The target is an anti-sigma factor antagonist from Salinispora arenicola, or possibly one domain of it. The binder is a nanobody, numbered sequentially along its chain rather than by an antibody convention.

Target sequence: MGKRGDRFYIEVSERGRVVDVRATGEVDIATVGALRSVLWAAPADSVLRLDLTGVRVLSAAGVRALVAAHLRLRAGGGELVLVRPGPTVARVLRATGLHRVVRVVTDAPDPIADRALIAA

Starting nanobody: QVQLVESGGGSVQAGGSLRLSCAASGYTDSILLMAWFRQAPGKGDERVAVIYPKYDLTNYADSVKGRFTISQDNAKNTVYLQMNSLKPEDTALYYCASISDDDFDPDNWNWGQGTQVTVSS

Predicted structure:
């Protein structure tokens, strides 16, 4: 699953059992495949921290991908953590109730931004 | 395109139980999630329980956690709300709602008509 030009891209960093993922752009039916592939590739026992700072749109397809990832990680002893959703995404999380199911962190520093990472 | 019909409301004394049903019809394959809401007299709406039918994933408002259970019957396209240890403050119009994949809008729920629950002391 590749990126689609400048519209949407993903950065991944693994250290031990922690997987840091930063998604940028819009998560919709056309782009969710790339996100799903990254979420699926993480070991089921990992703590996956998905940074949503750069996500402008979270569609129903995106919500389903997050639910599936949450259930997979929970079953394997890991955890999905959503980091810094912007206002539009946060509204989707609250409206769907996902914020009561998946841990959401709003004040944490951006761990990928503290490293000299280059967008791929 | 999804129609929701609630049933099972009624009157019960405090400490009692009721089971609400919400039957979905129409284009139900596109349902992302279903929820139960309640509106007490003079108060705003409260979402008390949510279910993602495909995943059987649920969550609850703090006010009902441990007393209410949302569940489903896959074969009947029906969602239930089992309400135990009822209190007078649970008195409200209860209605189910859904959000679909097709025209996803988190502000645009598809609503049922509601069923009244009255809990007397």
């Amino acid at each position: 699953m590749g990126k689609r030009g400048d519209r949407f891209y993903i950065e991944v960093s693994e250290r031990g059992r922690v997987v840091d993922v930063r998604a940028t752009g819009e998560v919709d039916i056309a782009t969710v495949g790339a996100l799903r592939s990254v979420l699926w590739a993480a070991p089921a026992d990992s703590v996956l921290r998905l940074d949503l700072t750069g996500v402008r749109v979270l569609s129903a397809a995106g919500v389903r991908a997050l639910v599936a990832a949450h259930l997979r990680l929970r079953a394997g002893g890991g955890e999905l953590v959503l980091v810094r959703p912007g206002p539009t995404v946060a509204r989707v999380l609250r409206a769907t109730g996902l914020h009561r199911v998946v841990r959401v962190v709003t004040d944490a520093p951006d761990p990928i931004a503290d490293r000299a990472l280059i967008a791929a | 395109q999804v129609q929701l019909v609630e049933s099972g409301g009624g009157s019960v004394q405090a400490g009692g139980s009721l089971r609400l049903s919400c039957a979905a019809s129409g284009y139900t394959d596109s349902i992302l999630l279903m929820a139960w809401f309640r509106q007490a007299p003079g108060k705003g709406d409260e979402r008390v329980a949510v279910i993602y039918p495909k995943y059987d994933l649920t969550n609850y408002a703090d006010s009902v956690k441990g007393r209410f259970t949302i569940s489903q019957d896959n074969a009947k396209n029906t969602v239930y709300l089992q309400m135990n240890s009822l209190k007078p403050e649970d008195t409200a119009l209860y209605y189910c709602a859904s959000i679909s994949d097709d025209d996803f809008d988190p502000d645009n729920w598809n609503w049922g008509q509601g069923t009244q629950v009255t809990v007397s002391s």

The site is largely helical. One stretch of the target presents Ala60, Val63, Val67 and Leu71, and another presents Val92, Ala95 and Thr96, with positively charged Arg64, Arg91 and Arg100 among them. All structures and binding effects here come from computational prediction, not from experiment. Every mutation is in the nanobody, and each candidate is built on the running best, initially the starting sequence.

## Candidate 1: positions 55 and 103

Proline in place of Tyr55, with glycine in place of Asp103, is predicted to be harmful. Tyr55, in CDR2, rests against target Val67 and Leu71, while Asp103, in CDR3, has no stable contact. The candidate cannot be placed reliably on the target. Losing the aromatic ring is a plausible cause, though both mutations could also alter loop shape.

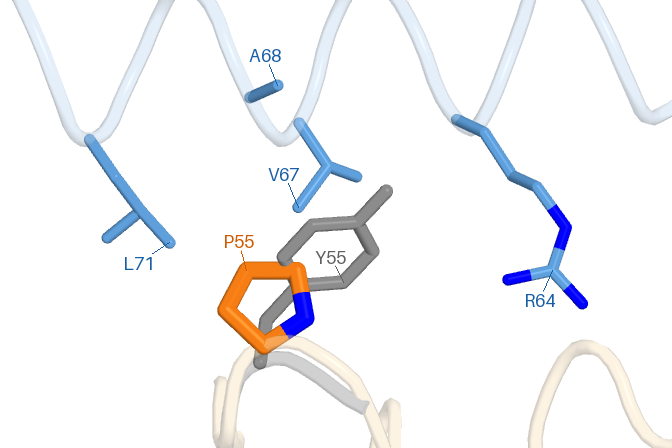
Proline in place of Tyr55 near target Val67 and Leu71, with the old side chain gray, the new one orange and target residues blue. Dashes in these pictures mark polar contacts in a single prediction; the discussion ignores those that don't recur across predictions.

## Candidate 2: positions 30 and 55

With tryptophan in place of Ser30 and leucine in place of Tyr55, predicted binding is much weaker. Ser30, in CDR1, only grazes target Arg64, and no dependable complex emerges after the change. Leucine may cover the target's hydrophobic patch less well than tyrosine, or the tryptophan may crowd the interface.

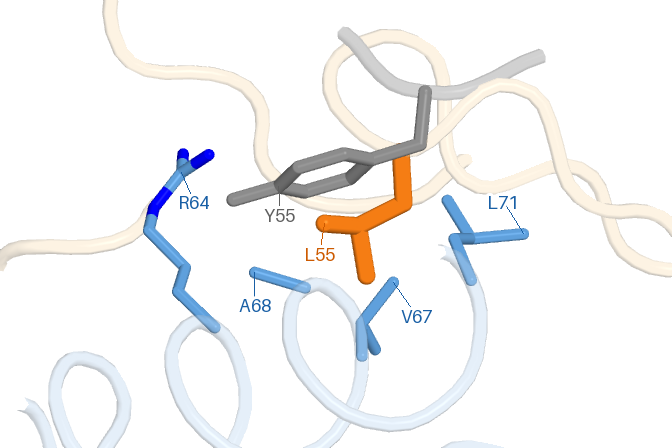
Leucine in place of Tyr55, overlaid on the earlier pose near target Val67 and Leu71.

## Candidate 3: positions 55 and 107

Threonine in place of Tyr55 and tyrosine in place of Asp107 are computed to be strongly unfavorable together. The pair removes both the ring on target Val67 and Leu71 and a CDR3 salt bridge to target Arg91. Either loss could matter, and the resulting pose is too uncertain to interpret.

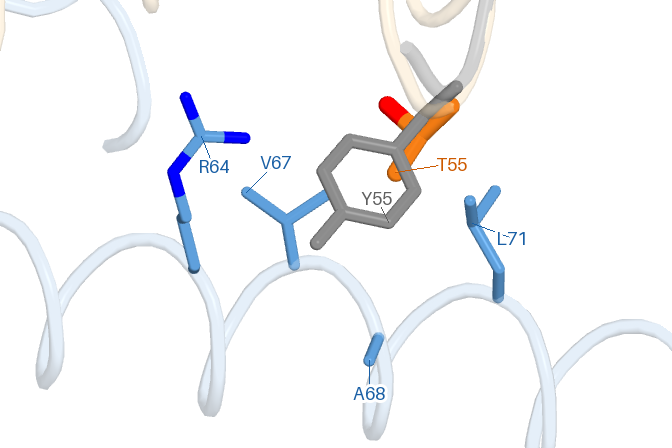
Threonine in place of Tyr55, superimposed on the earlier pose beside target Val67 and Leu71.

## Candidate 4: positions 33 and 52

A candidate with lysine in place of Leu33 and tryptophan in place of Tyr52 is far less likely to bind, by the model. Leu33 touches target Thr96, while Tyr52 hydrogen bonds to that residue and lies against target Val63 and Val67. The new orientation is unresolved. A charge and a larger ring may both fit poorly on this mostly nonpolar surface.

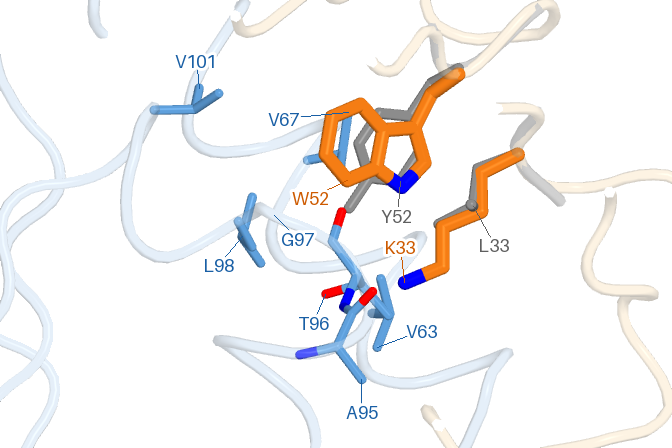
Tryptophan in place of Tyr52 and lysine in place of Leu33, overlaid on the earlier pose near target Val63, Val67 and Thr96.

## Candidate 5: position 55

Arginine in place of Tyr55 makes predicted affinity much lower, with no trustworthy pose. This single mutation shows that position 55 matters in its own right. A flat ring probably suits target Val67 and Leu71 better than a flexible, charged chain, especially with target Arg64 nearby.

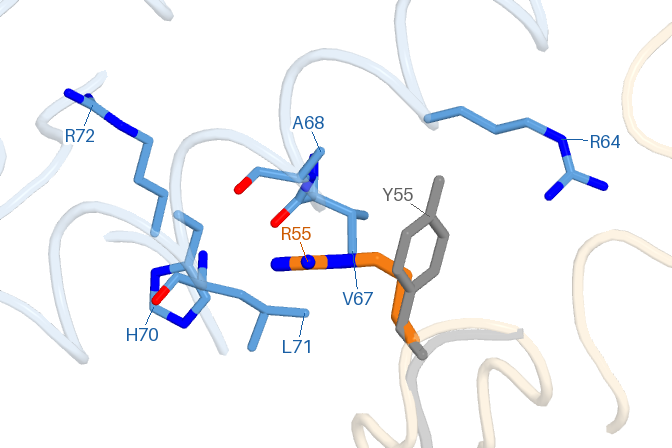
Arginine in place of Tyr55, set on the earlier pose among target Arg64, Val67 and Leu71.

## Candidate 6: position 99

Leucine in place of Ile99 is predicted to be helpful, and becomes part of the running best. Isoleucine at this CDR3 position has no consistent contact, whereas leucine brushes target Ala95 and Thr96. Meanwhile, nanobody Asp101 stops packing against target Ala60. Moving the side chain's branch outward may ease the fit, but such light contacts do not fully explain the gain.

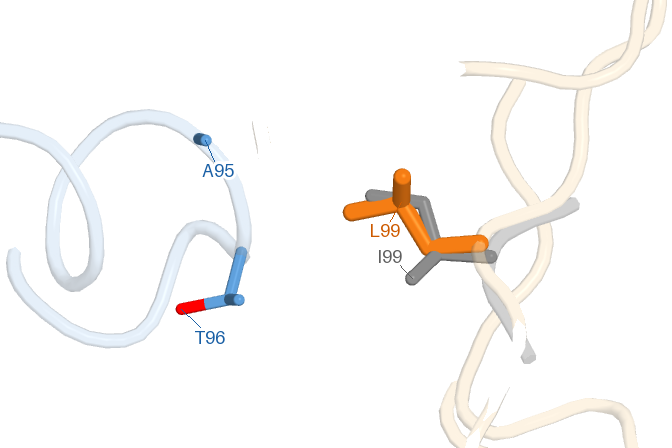
Leucine in place of Ile99 beside target Ala95 and Thr96.

## Candidate 7: positions 59 and 99

Predicted binding is far weaker with valine in place of Asn59 and phenylalanine in place of Leu99. Asn59, in CDR2, hydrogen bonds to the backbone of target Gly97 and contacts target Arg100 and Val101. Valine's side chain cannot make that bond, and phenylalanine may be too large at 99. With no reliable pose, both explanations remain open.

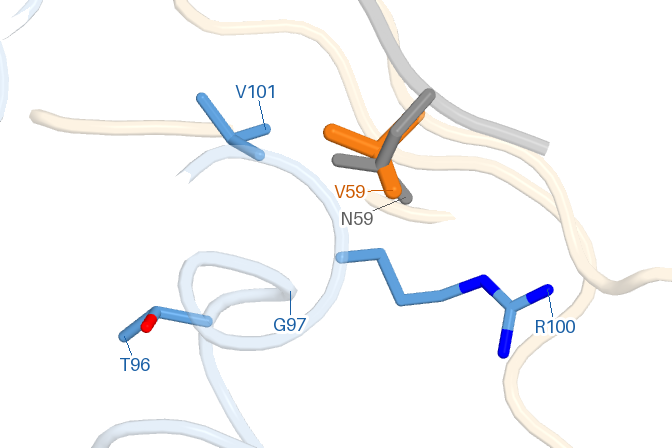
Valine in place of Asn59 near target Gly97, Arg100 and Val101.

## Candidate 8: positions 54 and 100

Glutamate in place of Lys54, with threonine in place of Ser100, is computed to be favorable, and both are carried forward. Neither old residue holds a steady contact in the running best, although Lys54 lies near the like-charged target Arg64 in the starting design. Glu54 now forms a salt bridge with that arginine, and Thr100 lightly touches target Ala60. Nanobody Leu32 also reaches target Val63. Charge pairing is the likelier explanation, but the mutations are not tested separately.

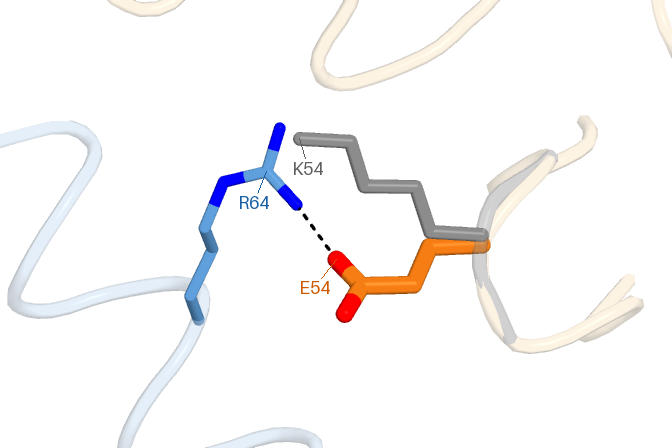
Glutamate in place of Lys54 beside target Arg64.

## Candidate 9: positions 31 and 32

Leucine in place of Ile31 plus arginine in place of Leu32 is predicted to be very harmful. In CDR1, Ile31 makes a backbone hydrogen bond with target Arg64, and Leu32 nestles against target Ala60, Val63 and Arg64. The model finds no convincing arrangement afterward. Arginine is the stronger suspect, since it would bring positive charge into a nonpolar contact beside another arginine.

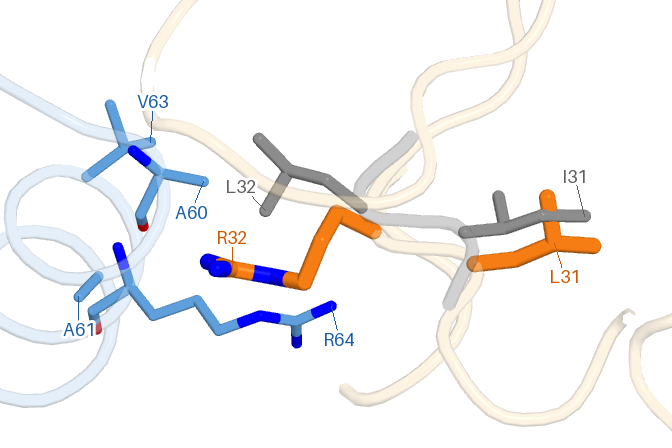
Arginine in place of Leu32 and leucine in place of Ile31, overlaid on the earlier pose near target Ala60, Val63 and Arg64.

## Candidate 10: positions 99 and 101

With tryptophan in place of Leu99 and isoleucine in place of Asp101, predicted affinity is much lower. Tryptophan reaches target Ala60, Val92 and Thr96, and isoleucine contacts target Ala61 and Arg64. However, Asp101's salt bridge and Ile31's hydrogen bond to that arginine both disappear, and nanobody Phe104 leaves target Ala60. The added packing apparently cannot repay what it displaces.

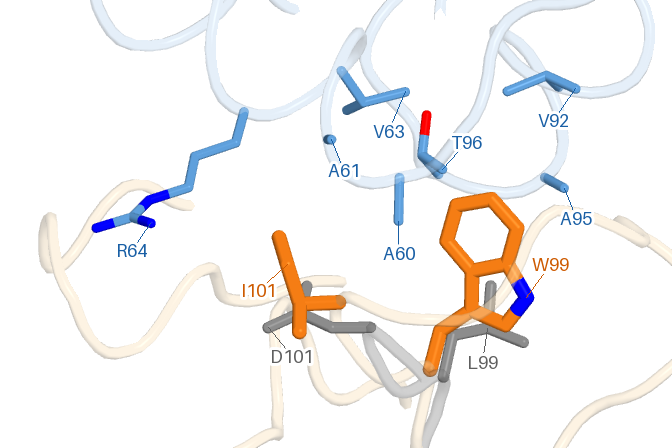
Tryptophan in place of Leu99 and isoleucine in place of Asp101, with target Ala60, Arg64, Val92 and Thr96.

## Candidate 11: positions 55 and 105

Isoleucine in place of Tyr55 and asparagine in place of Asp105 leave the nanobody much less likely to bind, by the model, and its placement uncertain. Asp105 has no lasting target contact, so suspicion falls mainly on position 55. Hydrophobicity alone may be insufficient against target Val67 and Leu71.

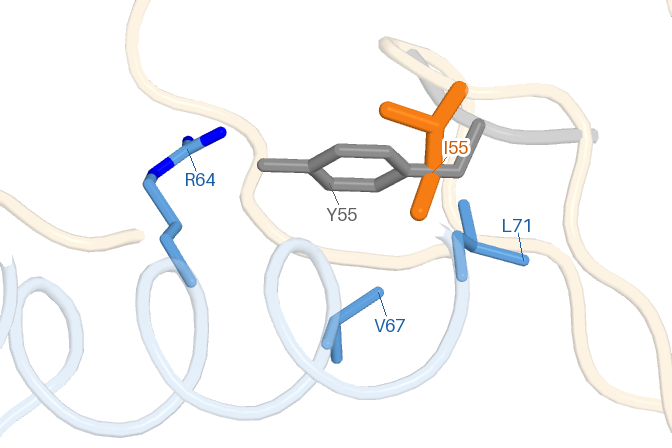
Isoleucine in place of Tyr55 near target Arg64, Val67 and Leu71.

## Candidate 12: positions 99 and 109

Aspartate in place of Leu99, with phenylalanine in place of Trp109, is computed to be highly unfavorable. Phenylalanine sits more firmly on target Ala95 than tryptophan does, but aspartate abandons target Ala95 and Thr96 and merely skims Ala60. Nanobody Asp101 also loses its salt bridge to target Arg64. An unpaired charge at 99 may be disturbing CDR3.

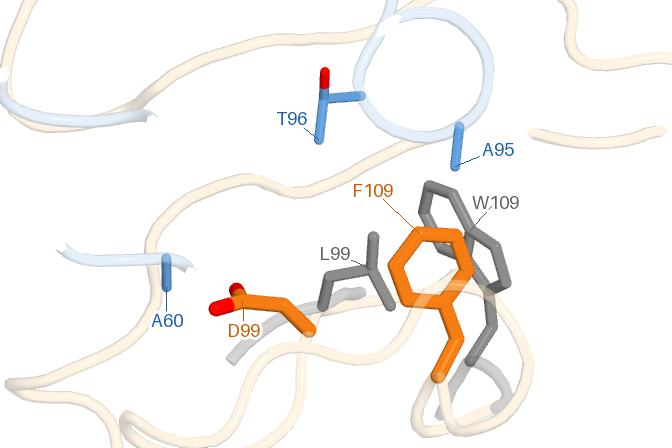
Aspartate in place of Leu99 and phenylalanine in place of Trp109, near target Ala60, Ala95 and Thr96.

## Candidate 13: positions 52 and 55

Aspartate in place of Tyr52 and leucine in place of Tyr55 give far weaker predicted binding. Both rings lie against target Val67, and Tyr52 also hydrogen bonds to target Thr96. No credible pose remains, perhaps because the pair strips CDR2 of its aromatic cover and puts a charge against nonpolar residues.

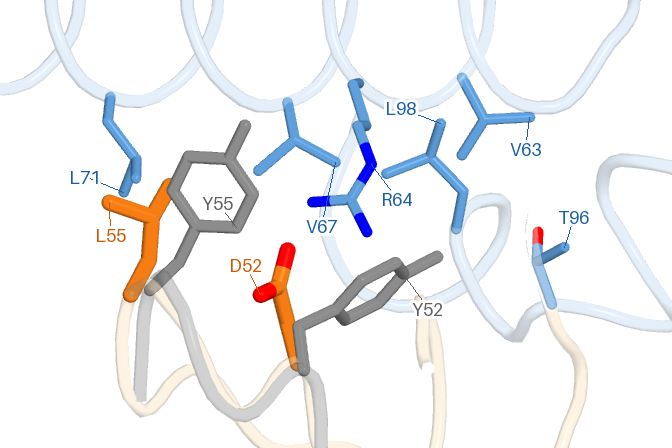
Aspartate in place of Tyr52 and leucine in place of Tyr55, superimposed on the earlier pose near target Val67, Leu71 and Thr96.

## Candidate 14: positions 29 and 52

Predicted affinity is much higher with glycine in place of Asp29 and phenylalanine in place of Tyr52, and both join the running best. Position 29 makes no steady contact before or after. Phenylalanine gives up tyrosine's hydrogen bonds to target Thr96 but packs against target Val63, Val67, Thr96 and Leu98. Framework Arg47 of the nanobody also gains a backbone hydrogen bond with target Arg100. Without its hydroxyl, the ring may settle better into this hydrophobic pocket, although an indirect contribution from glycine cannot be excluded.

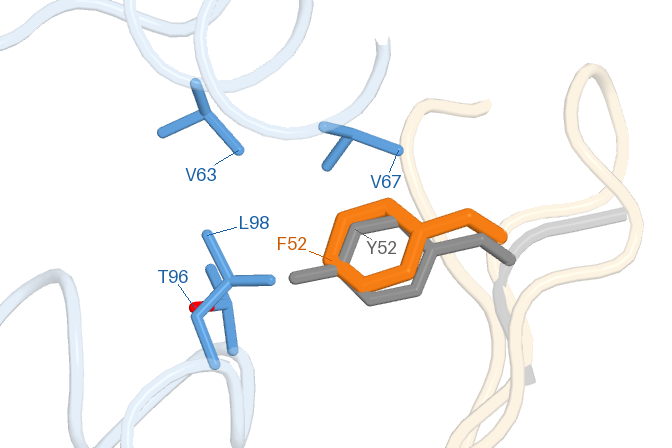
Phenylalanine in place of Tyr52 among target Val63, Val67, Thr96 and Leu98.

## Candidate 15: positions 55 and 107

Proline in place of Tyr55, with serine in place of Asp107, is predicted to be very harmful. Proline still touches target Val67 and Leu71 but lacks the tyrosine's contact with target Arg64, and Glu54's salt bridge to that arginine breaks. Serine also forfeits the bridge to target Arg91. Losing both charge pairs plausibly explains the drop.

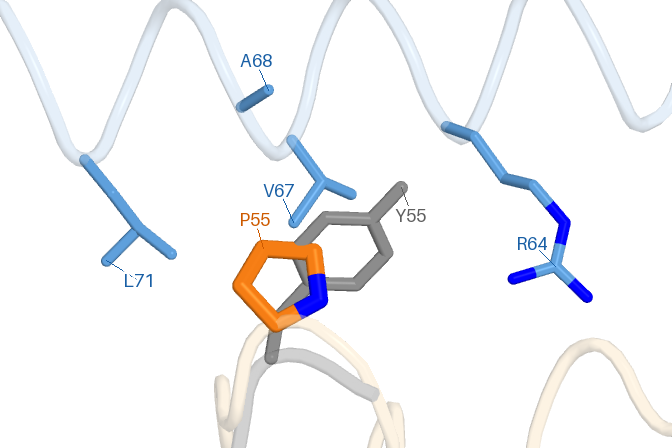
Proline in place of Tyr55 beside target Arg64, Val67 and Leu71.

## Candidate 16: position 32

Phenylalanine in place of Leu32 is computed to be unfavorable. The ring meets the same target residues, Ala60, Val63 and Arg64, but nanobody Ile31 loses its hydrogen bond to Arg64 and nanobody Leu57 leaves target His70. The extra bulk seems to shift its neighbors without reaching anything new.

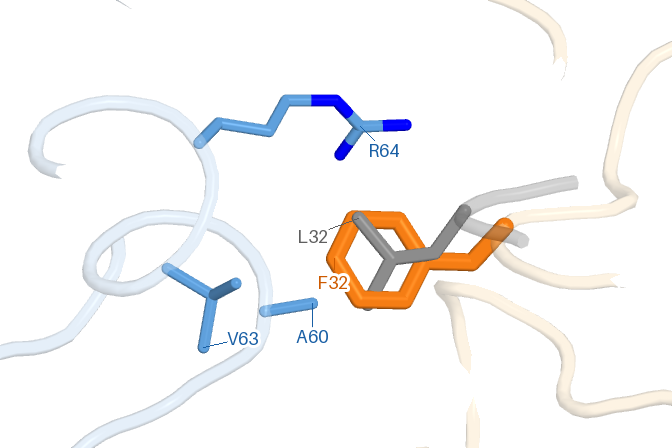
Phenylalanine in place of Leu32 against target Ala60, Val63 and Arg64.

## Candidate 17: positions 52 and 104

With leucine in place of both Phe52 and Phe104, the nanobody is far less likely to bind, by the model. Leu52 only grazes the pocket that the ring occupies. Leu104 keeps target Ala60 but loses target Ser59 and Val92, and Asp107's bridge to target Arg91 goes too. The smaller side chains probably leave these surfaces underfilled.

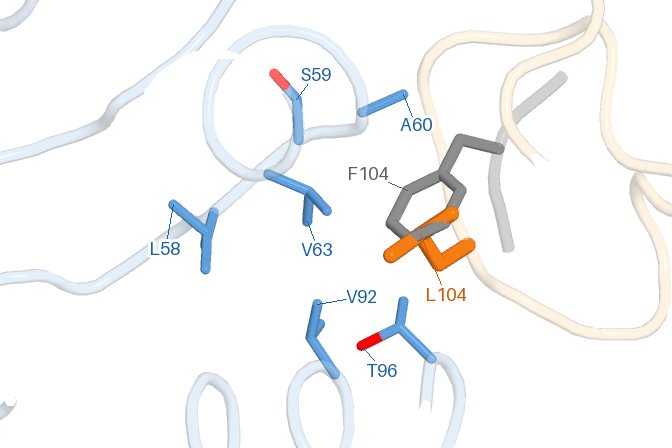
Leucine in place of Phe104 near target Ser59, Ala60 and Val92.

## Candidate 18: position 31

Valine in place of Ile31 is predicted to be harmless but offers no clear gain, so isoleucine stays. The hydrogen bond to target Arg64 persists, as is reasonable for a contact made through the backbone.

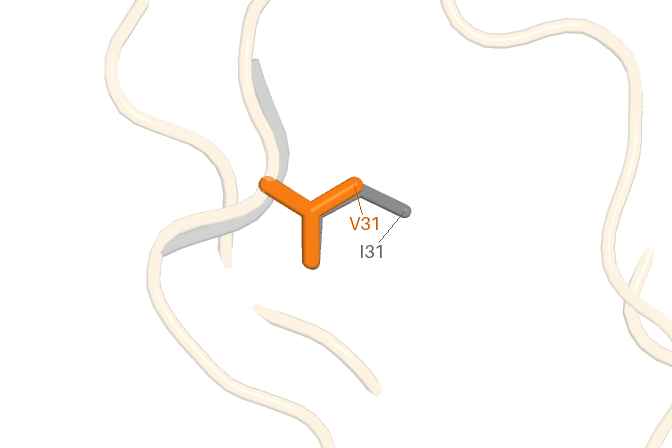
Valine in place of Ile31, with no target residue close enough to be drawn.

## The resulting design

The overall best is candidate 14, with a confidently modelled interface and much stronger predicted binding than the starting nanobody. It carries Gly29, Phe52, Glu54, Leu99 and Thr100.

Final sequence: QVQLVESGGGSVQAGGSLRLSCAASGYTGSILLMAWFRQAPGKGDERVAVIFPEYDLTNYADSVKGRFTISQDNAKNTVYLQMNSLKPEDTALYYCASLTDDDFDPDNWNWGQGTQVTVSS

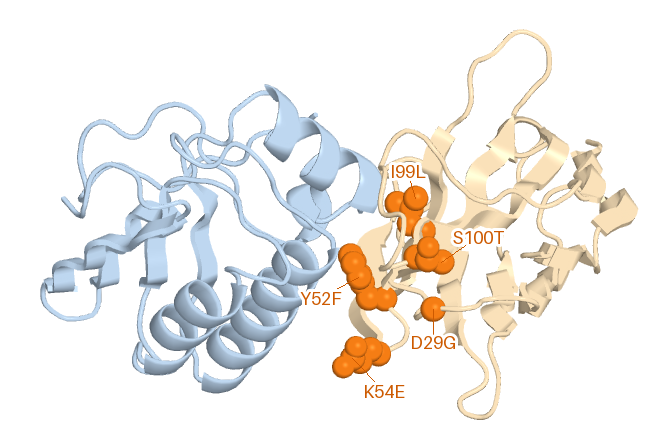
The final complex, with the target pale blue, the nanobody pale orange and the side chains that differ from the start as orange spheres.

## What this target wants

The predictions favor a closely fitted hydrophobic center. On the nanobody, that means phenylalanine at 52 for the target's Val63, Val67, Thr96 and Leu98 pocket, tyrosine at 55 over target Val67 and Leu71, and phenylalanine at 104 across target Ser59, Ala60 and Val92. Leucine is preferred at 32 and 99, while 31 accepts isoleucine or valine.

Around that center, the favored design pairs nanobody Glu54 and Asp101 with target Arg64, and Asp107 with target Arg91. Nanobody Asn59 and Arg47 hydrogen bond along the target stretch from Arg94 to Arg100.

The predictions discourage replacing Tyr55, shrinking the aromatic residues, adding bulk at 32 or 99, putting charges on nonpolar contacts and giving up salt bridges. Much of this evidence comes from paired mutations, so the preferences tested singly, at 31, 32, 55 and 99, are the most secure.